Designing a minibinder against orotate phosphoribosyltransferase

The binder covers a surface of helices, strands and loops on orotate phosphoribosyltransferase from Alphaproteobacteria, an enzyme of pyrimidine synthesis. It is a 66-residue minibinder with two helices. Nothing here is measured in a lab: structures and outcomes alike are computer predictions.

Target sequence: MDSSANFDFSYKRQKLLSIIARRSLLRGEFRLTSGRSSNFFIDLKKTMLDPEGGSLLADLLFEMIKAEDVDCIGGMETGAIPLVAALCLRSWPEKPLKGFFIRKENKGHGTDQQVDGLLDPGSRVILFEDVTTTGGSALRAVDEARRNQCTILKVITVVDRLEGAEENFRTAGVPFEALFIRRDFD

Starting binder: DDDEDVALDLELAETAEQIADLIELYIDAVNSGNIDPSKIAYILSLIEEHLAEFIEVYKERLRSQQ

Predicted complex (target, then binder):
Amino acid sequence: MDSSANFDFSYKRQKLLSIIARRSLLRGEFRLTSGRSSNFFIDLKKTMLDPEGGSLLADLLFEMIKAEDVDCIGGMETGAIPLVAALCLRSWPEKPLKGFFIRKENKGHGTDQQVDGLLDPGSRVILFEDVTTTGGSALRAVDEARRNQCTILKVITVVDRLEGAEENFRTAGVPFEALFIRRDFD
Amino acid sequence: DDDEDVALDLELAETAEQIADLIELYIDAVNSGNIDPSKIAYILSLIEEHLAEFIEVYKERLRSQQ
Repeated sequence: MDSSANFDFSYKRQKLLSIIARRSLLRGEFRLTSGRSSNFFIDLKKTMLDPEGGSLLADLLFEMIKAEDVDCIGGMETGAIPLVAALCLRSWPEKPLKGFFIRKENKGHGTDQQVDGLLDPGSRVILFEDVTTTGGSALRAVDEARRNQCTILKVITVVDRLEGAEENFRTAGVPFEALFIRRDFD
Repeated sequence: DDDEDVALDLELAETAEQIADLIELYIDAVNSGNIDPSKIAYILSLIEEHLAEFIEVYKERLRSQQ
């Protein structure tokens, strides 16, 4: 059961990269002349819901955090939800992790109106994001988790587009890691 | 508060960039030599999804200014 800890990380990461490129990458025919990031977009849901893709995501992300002193995992609605669910499933019974997510819409009354799932005060938390550009969505999740008296160990994204997130997390004092970066898809 | 406002402003920029990317992909797809109606419909659905998200974050940002 604990086979994910060995030499397979690099192989699994490379297999996942190819699946993301095939399933999730939308790329244009024309070269960018607008001064924007390259003419591409990643809809990671297509990889998350591919059985091999989802399995590789769970294995790789769990390997990245299983040695951490983490109690629960979460992220911002909606992109993080499949990641959190897959990780919760993967974590049992080896290192059980509870999961939560933060709603974008503030519907509530009281102090926990934006949190859904299982988040206990005092928890040590790792937050996940599917695709990160500026990091603003993840930083909102950080703020909300802190309002719930939690400690944020780090934010992990599946793909960092290299559009300022690293600096924004550094400024906010939040450790940040990426499984892939934009250049991995060149 | 200031931290909340910063995160909201960064999220608006993030979502706006995603919408801009999708609009460029839509323009690319309609100018393609082999137009694919399914791809166009998919891109349009992603634009709708992200625009709805942008509007929700914008409403939250306005609320924080009160």

Each variant is made from the parent sequence, the best design so far, and compared with it. Substituted residues always belong to the binder.

1. What happens with arginine in place of both Ala20 and Glu24, and phenylalanine in place of Leu25? Ala20 grazes target Arg36, Glu24 forms a salt bridge with it, and Leu25 rests on target Leu26, Arg27 and Asn39. Result: a predicted loss, so the parent stays. Phe25 adds target Phe41 and Arg24 meets target Phe30, but Arg20 sits near target Arg161 and the salt bridges to Arg36 disappear. Positive charge probably suits this basic patch poorly.

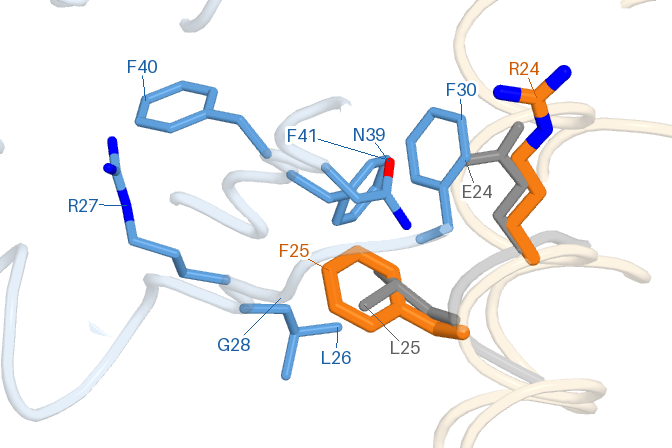
Phenylalanine in place of Leu25 and arginine in place of Glu24 (old gray, new orange), with target Leu26, Phe30 and Phe41 in blue. Here and below, any dashes link polar atoms that lie close in one sampled model; the text goes by what most predictions agree on, which may be fewer bonds.

2. How about arginine in place of Ala7, phenylalanine in place of Leu10 and asparagine in place of Glu11? On the first helix, Ala7 touches target Leu139 and Arg140, Leu10 touches target Thr134 and Asn168, and Glu11 pairs with target Lys104 and Arg140. Result: the variant ranks far lower and cannot be placed reliably. Crowding or lost charge pairing could be responsible.

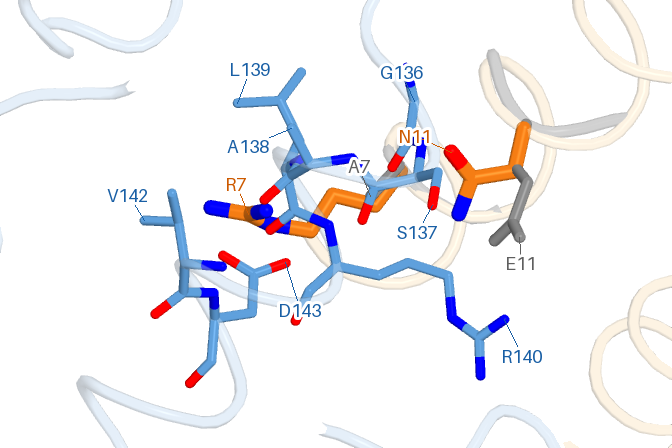
Asparagine in place of Glu11 and arginine in place of Ala7, laid onto the parent's pose beside target Leu139 and Arg140.

3. What follows from glutamate in place of Ala13, isoleucine in place of Thr15, serine in place of Glu17 and aspartate in place of Glu53? Ala13 grazes target Thr134, Thr15 has no steady partner, Glu17 pairs with target Arg36 but lies near target Glu163, and Glu53 pairs with target Lys104. Result: a predicted gain, and all four carry forward. Ser17 hydrogen-bonds to Arg36 and Glu163, Glu13 rests on Thr134, and Asp53 keeps the salt bridge. Relieving repulsion with Glu163 may help, though no substitution is tested alone.

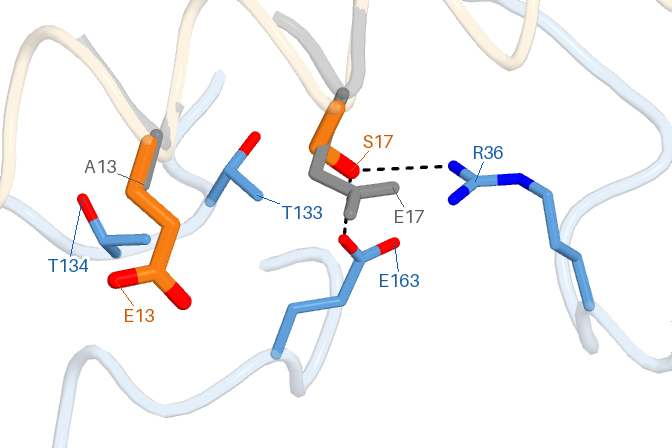
Serine in place of Glu17 and glutamate in place of Ala13, with target Arg36, Thr134 and Glu163.

4. Near the binder's amino terminus, what do asparagine in place of Asp1, leucine in place of Glu4 and arginine in place of Val6 do? Only Glu4 has a steady contact, a salt bridge to target Arg147. Result: this ranks higher and becomes the parent sequence. Leu4 lies against target Arg140, while Asn1 and Arg6 only brush the target. Nonpolar packing along Arg140 may contribute, even though binder Glu11 loses its bridge to target Lys104.

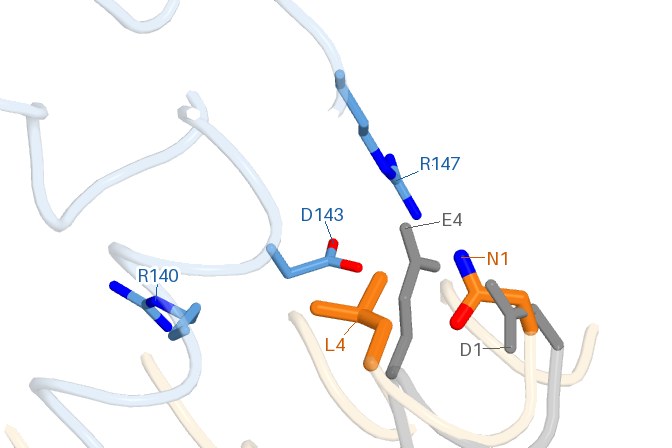
Leucine in place of Glu4 and asparagine in place of Asp1, with target Arg140, Asp143 and Arg147.

5. What about isoleucine in place of Leu25, lysine in place of Ile27 and leucine in place of Glu56? Leu25 now touches target Leu26, Arg27 and Phe41, Ile27 has no steady partner, and Glu56 grazes target Glu105. Result: a predicted gain makes this the parent sequence. Ile25 trades Phe41 for target Asn39, Lys27 stays free, Leu56 settles against Glu105, and binder Glu60 gains a hydrogen bond to target Asn106. Removing an acid beside Glu105 is one plausible reason.

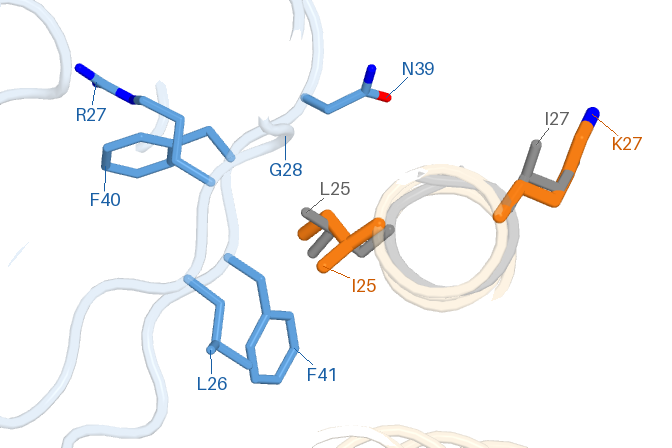
Isoleucine in place of Leu25 and lysine in place of Ile27, with target Leu26, Arg27 and Asn39.

6. How does the binder fare with isoleucine in place of Ala7, proline in place of Glu14, and alanine in place of both Leu56 and Val57? Glu14 hydrogen-bonds to the backbone of target Thr133, Thr134 and Gly135. Ala7 touches target Leu139 and Arg140, Leu56 touches target Glu105, and Val57 grazes Arg140. Result: a large predicted loss. Pro14 touches the loop without those hydrogen bonds, and the other three positions lose contact too. Proline also strains helices, making it the main suspect.

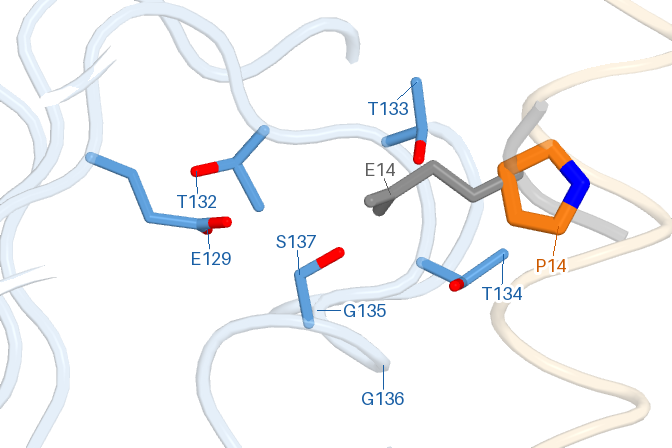
Proline in place of Glu14, with target Thr133, Thr134 and Gly135.

7. What comes of alanine in place of both Asp2 and Glu24, with lysine in place of Ile55? Only Glu24 has a steady partner, now target Asn39. Result: the ranking holds about level, and the parent stays. Ala24 still reaches Asn39, suggesting that the acid is dispensable in this parent, where it no longer pairs with target Arg36.

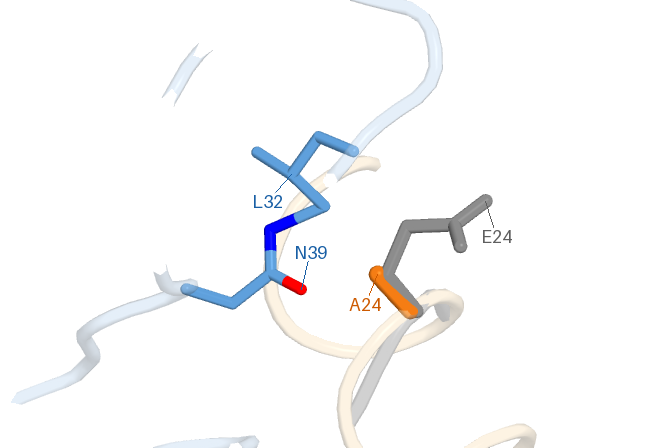
Alanine in place of Glu24, with target Leu32 and Asn39.

8. What happens with glutamine in place of Glu13 and lysine in place of both Leu22 and Glu60? The old residues touch target Thr134, Phe41 and Asn106, respectively. Result: the design ranks far lower. Gln13 loosens from Thr134, Lys22 brings a charge against the Phe41 ring, and Lys60 approaches the like charge of target Arg140. Either lysine could be costly, as could the shifted hydrogen bonds of binder Glu14.

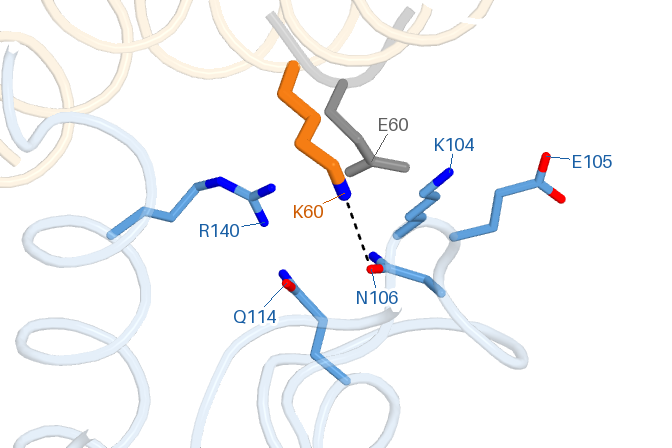
Lysine in place of Glu60, with target Glu105, Asn106 and Arg140.

9. How about arginine in place of both Leu8 and Glu14, with glutamate in place of Arg63? Leu8 lies on target Arg140, Glu14 holds the target's Thr133 loop, and Arg63 grazes target Asn106. Result: the predicted loss is large, with no dependable placement. Backbone amides often cradle an anion, so Arg14 probably mismatches the loop, and Arg8 may repel Arg140.

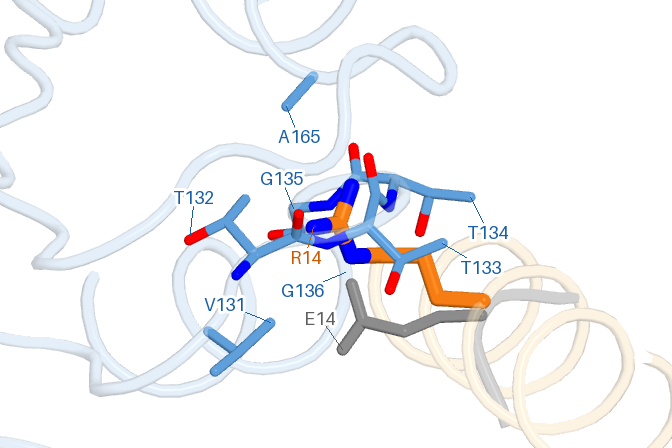
Arginine in place of Glu14, laid onto the parent's pose beside target Thr133, Thr134 and Gly135.

10. What do lysine in place of both Leu4 and Ser17, and alanine in place of Leu22, bring? Leu4 touches target Arg140, Ser17 hydrogen-bonds to target Glu163, and Leu22 touches target Phe41. Result: the variant ranks lower. Lys4 sits near target Arg147, Lys17 exchanges the hydrogen bond for contact with target Thr133, and Ala22 keeps Phe41 while binder Gln18 loses it. Repulsion, the missing bond and thinner packing may each contribute.

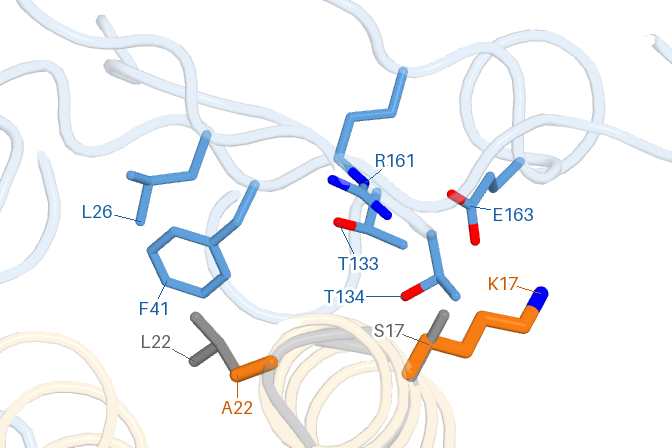
Lysine in place of Ser17 and alanine in place of Leu22, with target Phe41, Thr133 and Glu163.

11. What if alanine stands in place of Asp2, Glu24 and the loop residue Gly33? Glu24 touches target Asn39, and the others lack steady partners. Result: essentially no predicted change, and nothing carries forward. Ala24 only brushes Asn39 and the other alanines stay free, again suggesting that these positions contribute little.

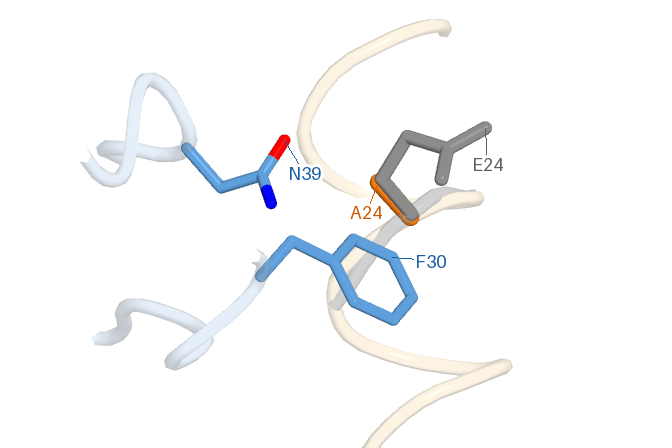
Alanine in place of Glu24, with target Phe30 and Asn39.

12. What follows from isoleucine in place of both Glu13 and Glu60, lysine in place of Ser38 and glutamate in place of Asp53? Glu13 touches target Thr134, Glu60 hydrogen-bonds to target Asn106, Ser38 has no steady partner, and Asp53 pairs with target Lys104. Result: it ranks about even with the parent, which stays. Ile13 and Glu53 keep those partners, while Ile60 only skims the target. The Asn106 bond seems dispensable, pointing to the added lysines as the likelier trouble in variant 8.

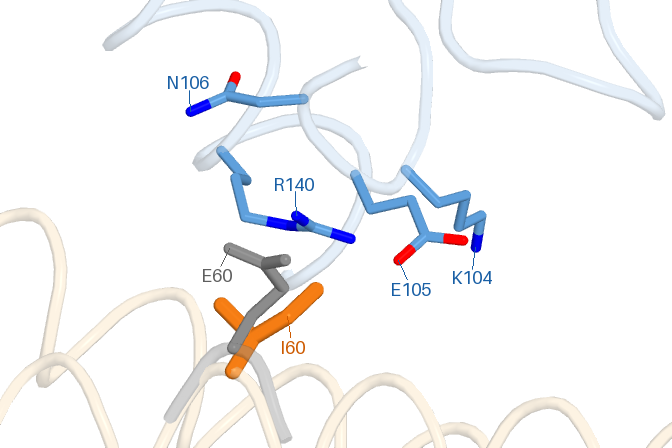
Isoleucine in place of Glu60, with target Lys104, Glu105, Asn106 and Arg140.

13. How does phenylalanine in place of both Glu14 and Leu22 fare, alongside isoleucine in place of Leu46? Glu14 bonds to the target's Thr133 loop, and the leucines meet target Phe41 from separate helices. Result: a large predicted loss, with no trustworthy pose. A phenyl ring cannot accept the loop's hydrogen bonds as glutamate does, a likely cause, although altered packing around Phe41 may add to it.

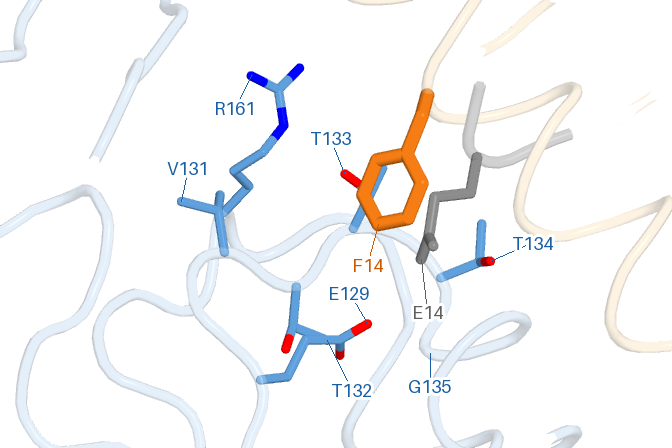
Phenylalanine in place of Glu14, laid onto the parent's pose beside target Thr133, Thr134 and Arg161.

14. What about phenylalanine in place of Glu14, now with valine in place of Leu46 and methionine in place of Glu49? Glu14 holds the same loop, Leu46 touches target Phe41, and Glu49 grazes target Lys45. Result: this too ranks far lower, and its placement is uncertain. Suspicion falls on Phe14 again, but both variants that carry it also change Leu46.

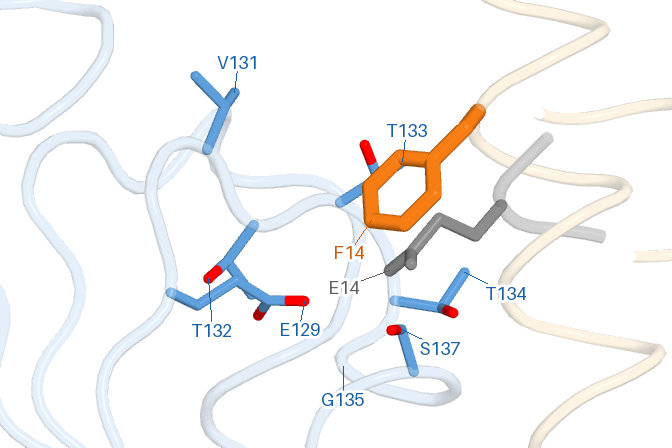
Phenylalanine in place of Glu14, laid onto the parent's pose beside target Thr133, Gly135 and Ser137.

15. On the second helix, what comes of aspartate in place of Leu46, threonine in place of Asp53 and isoleucine in place of Leu56? The old residues meet target Phe41, Lys104 and Glu105, respectively. Result: the prediction is a large loss, with no reliable pose to inspect. Burying an acid against Phe41 is probably unfavorable, and threonine cannot form a salt bridge with Lys104.

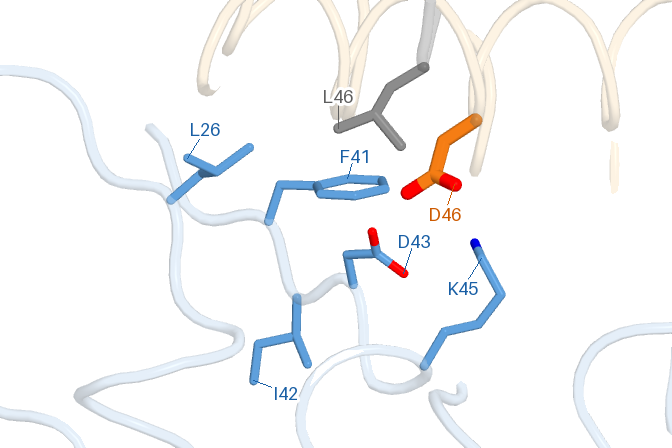
Aspartate in place of Leu46, laid onto the parent's pose beside target Leu26, Phe41 and Asp43.

The best design overall is variant 5, which also carries the substitutions of variants 3 and 4 and ranks far higher than the start.

Final binder: NDDLDRALDLELEEIASQIADLIEIYKDAVNSGNIDPSKIAYILSLIEEHLADFILVYKERLRSQQ

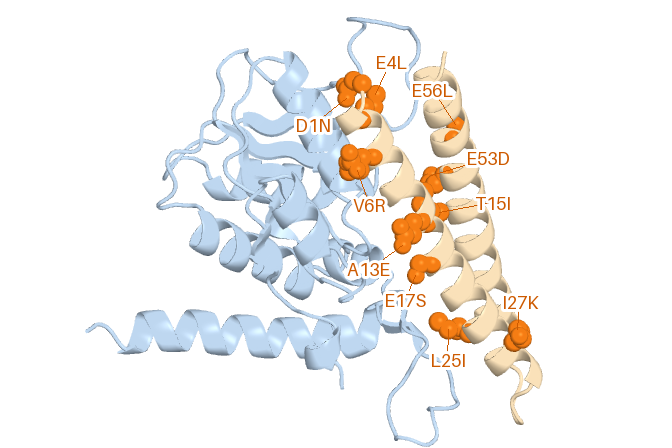
The final complex, with the target pale blue, the binder pale orange and side chains that differ from the start as orange spheres.

The predictions favor glutamate at binder position 14, hydrogen-bonded to the backbone of target Thr133 through Gly135. Every variant that replaces it ranks far lower, although none changes it alone. Nearby, they favor binder Leu4, Ala7 and Leu8 packed around target Arg140, Glu11 balancing its charge, and Leu10 against target Thr134.

Further along, the favored design has leucines at 22 and 46 against target Phe41, an aliphatic side chain at 25 beside target Leu26, serine at 17 bonding to target Glu163, either acid at 53 for target Lys104, and leucine at 56 against target Glu105. Binder Asp21, Asp28, Tyr42 and His50 also make contacts but go untested, while positions 2, 13, 24, 33, 38 and 55 appear tolerant of some change. The predictions argue against positive charge near target Arg140, Arg147 or Arg161, against charged side chains on target Phe41, and above all against giving up binder Glu14.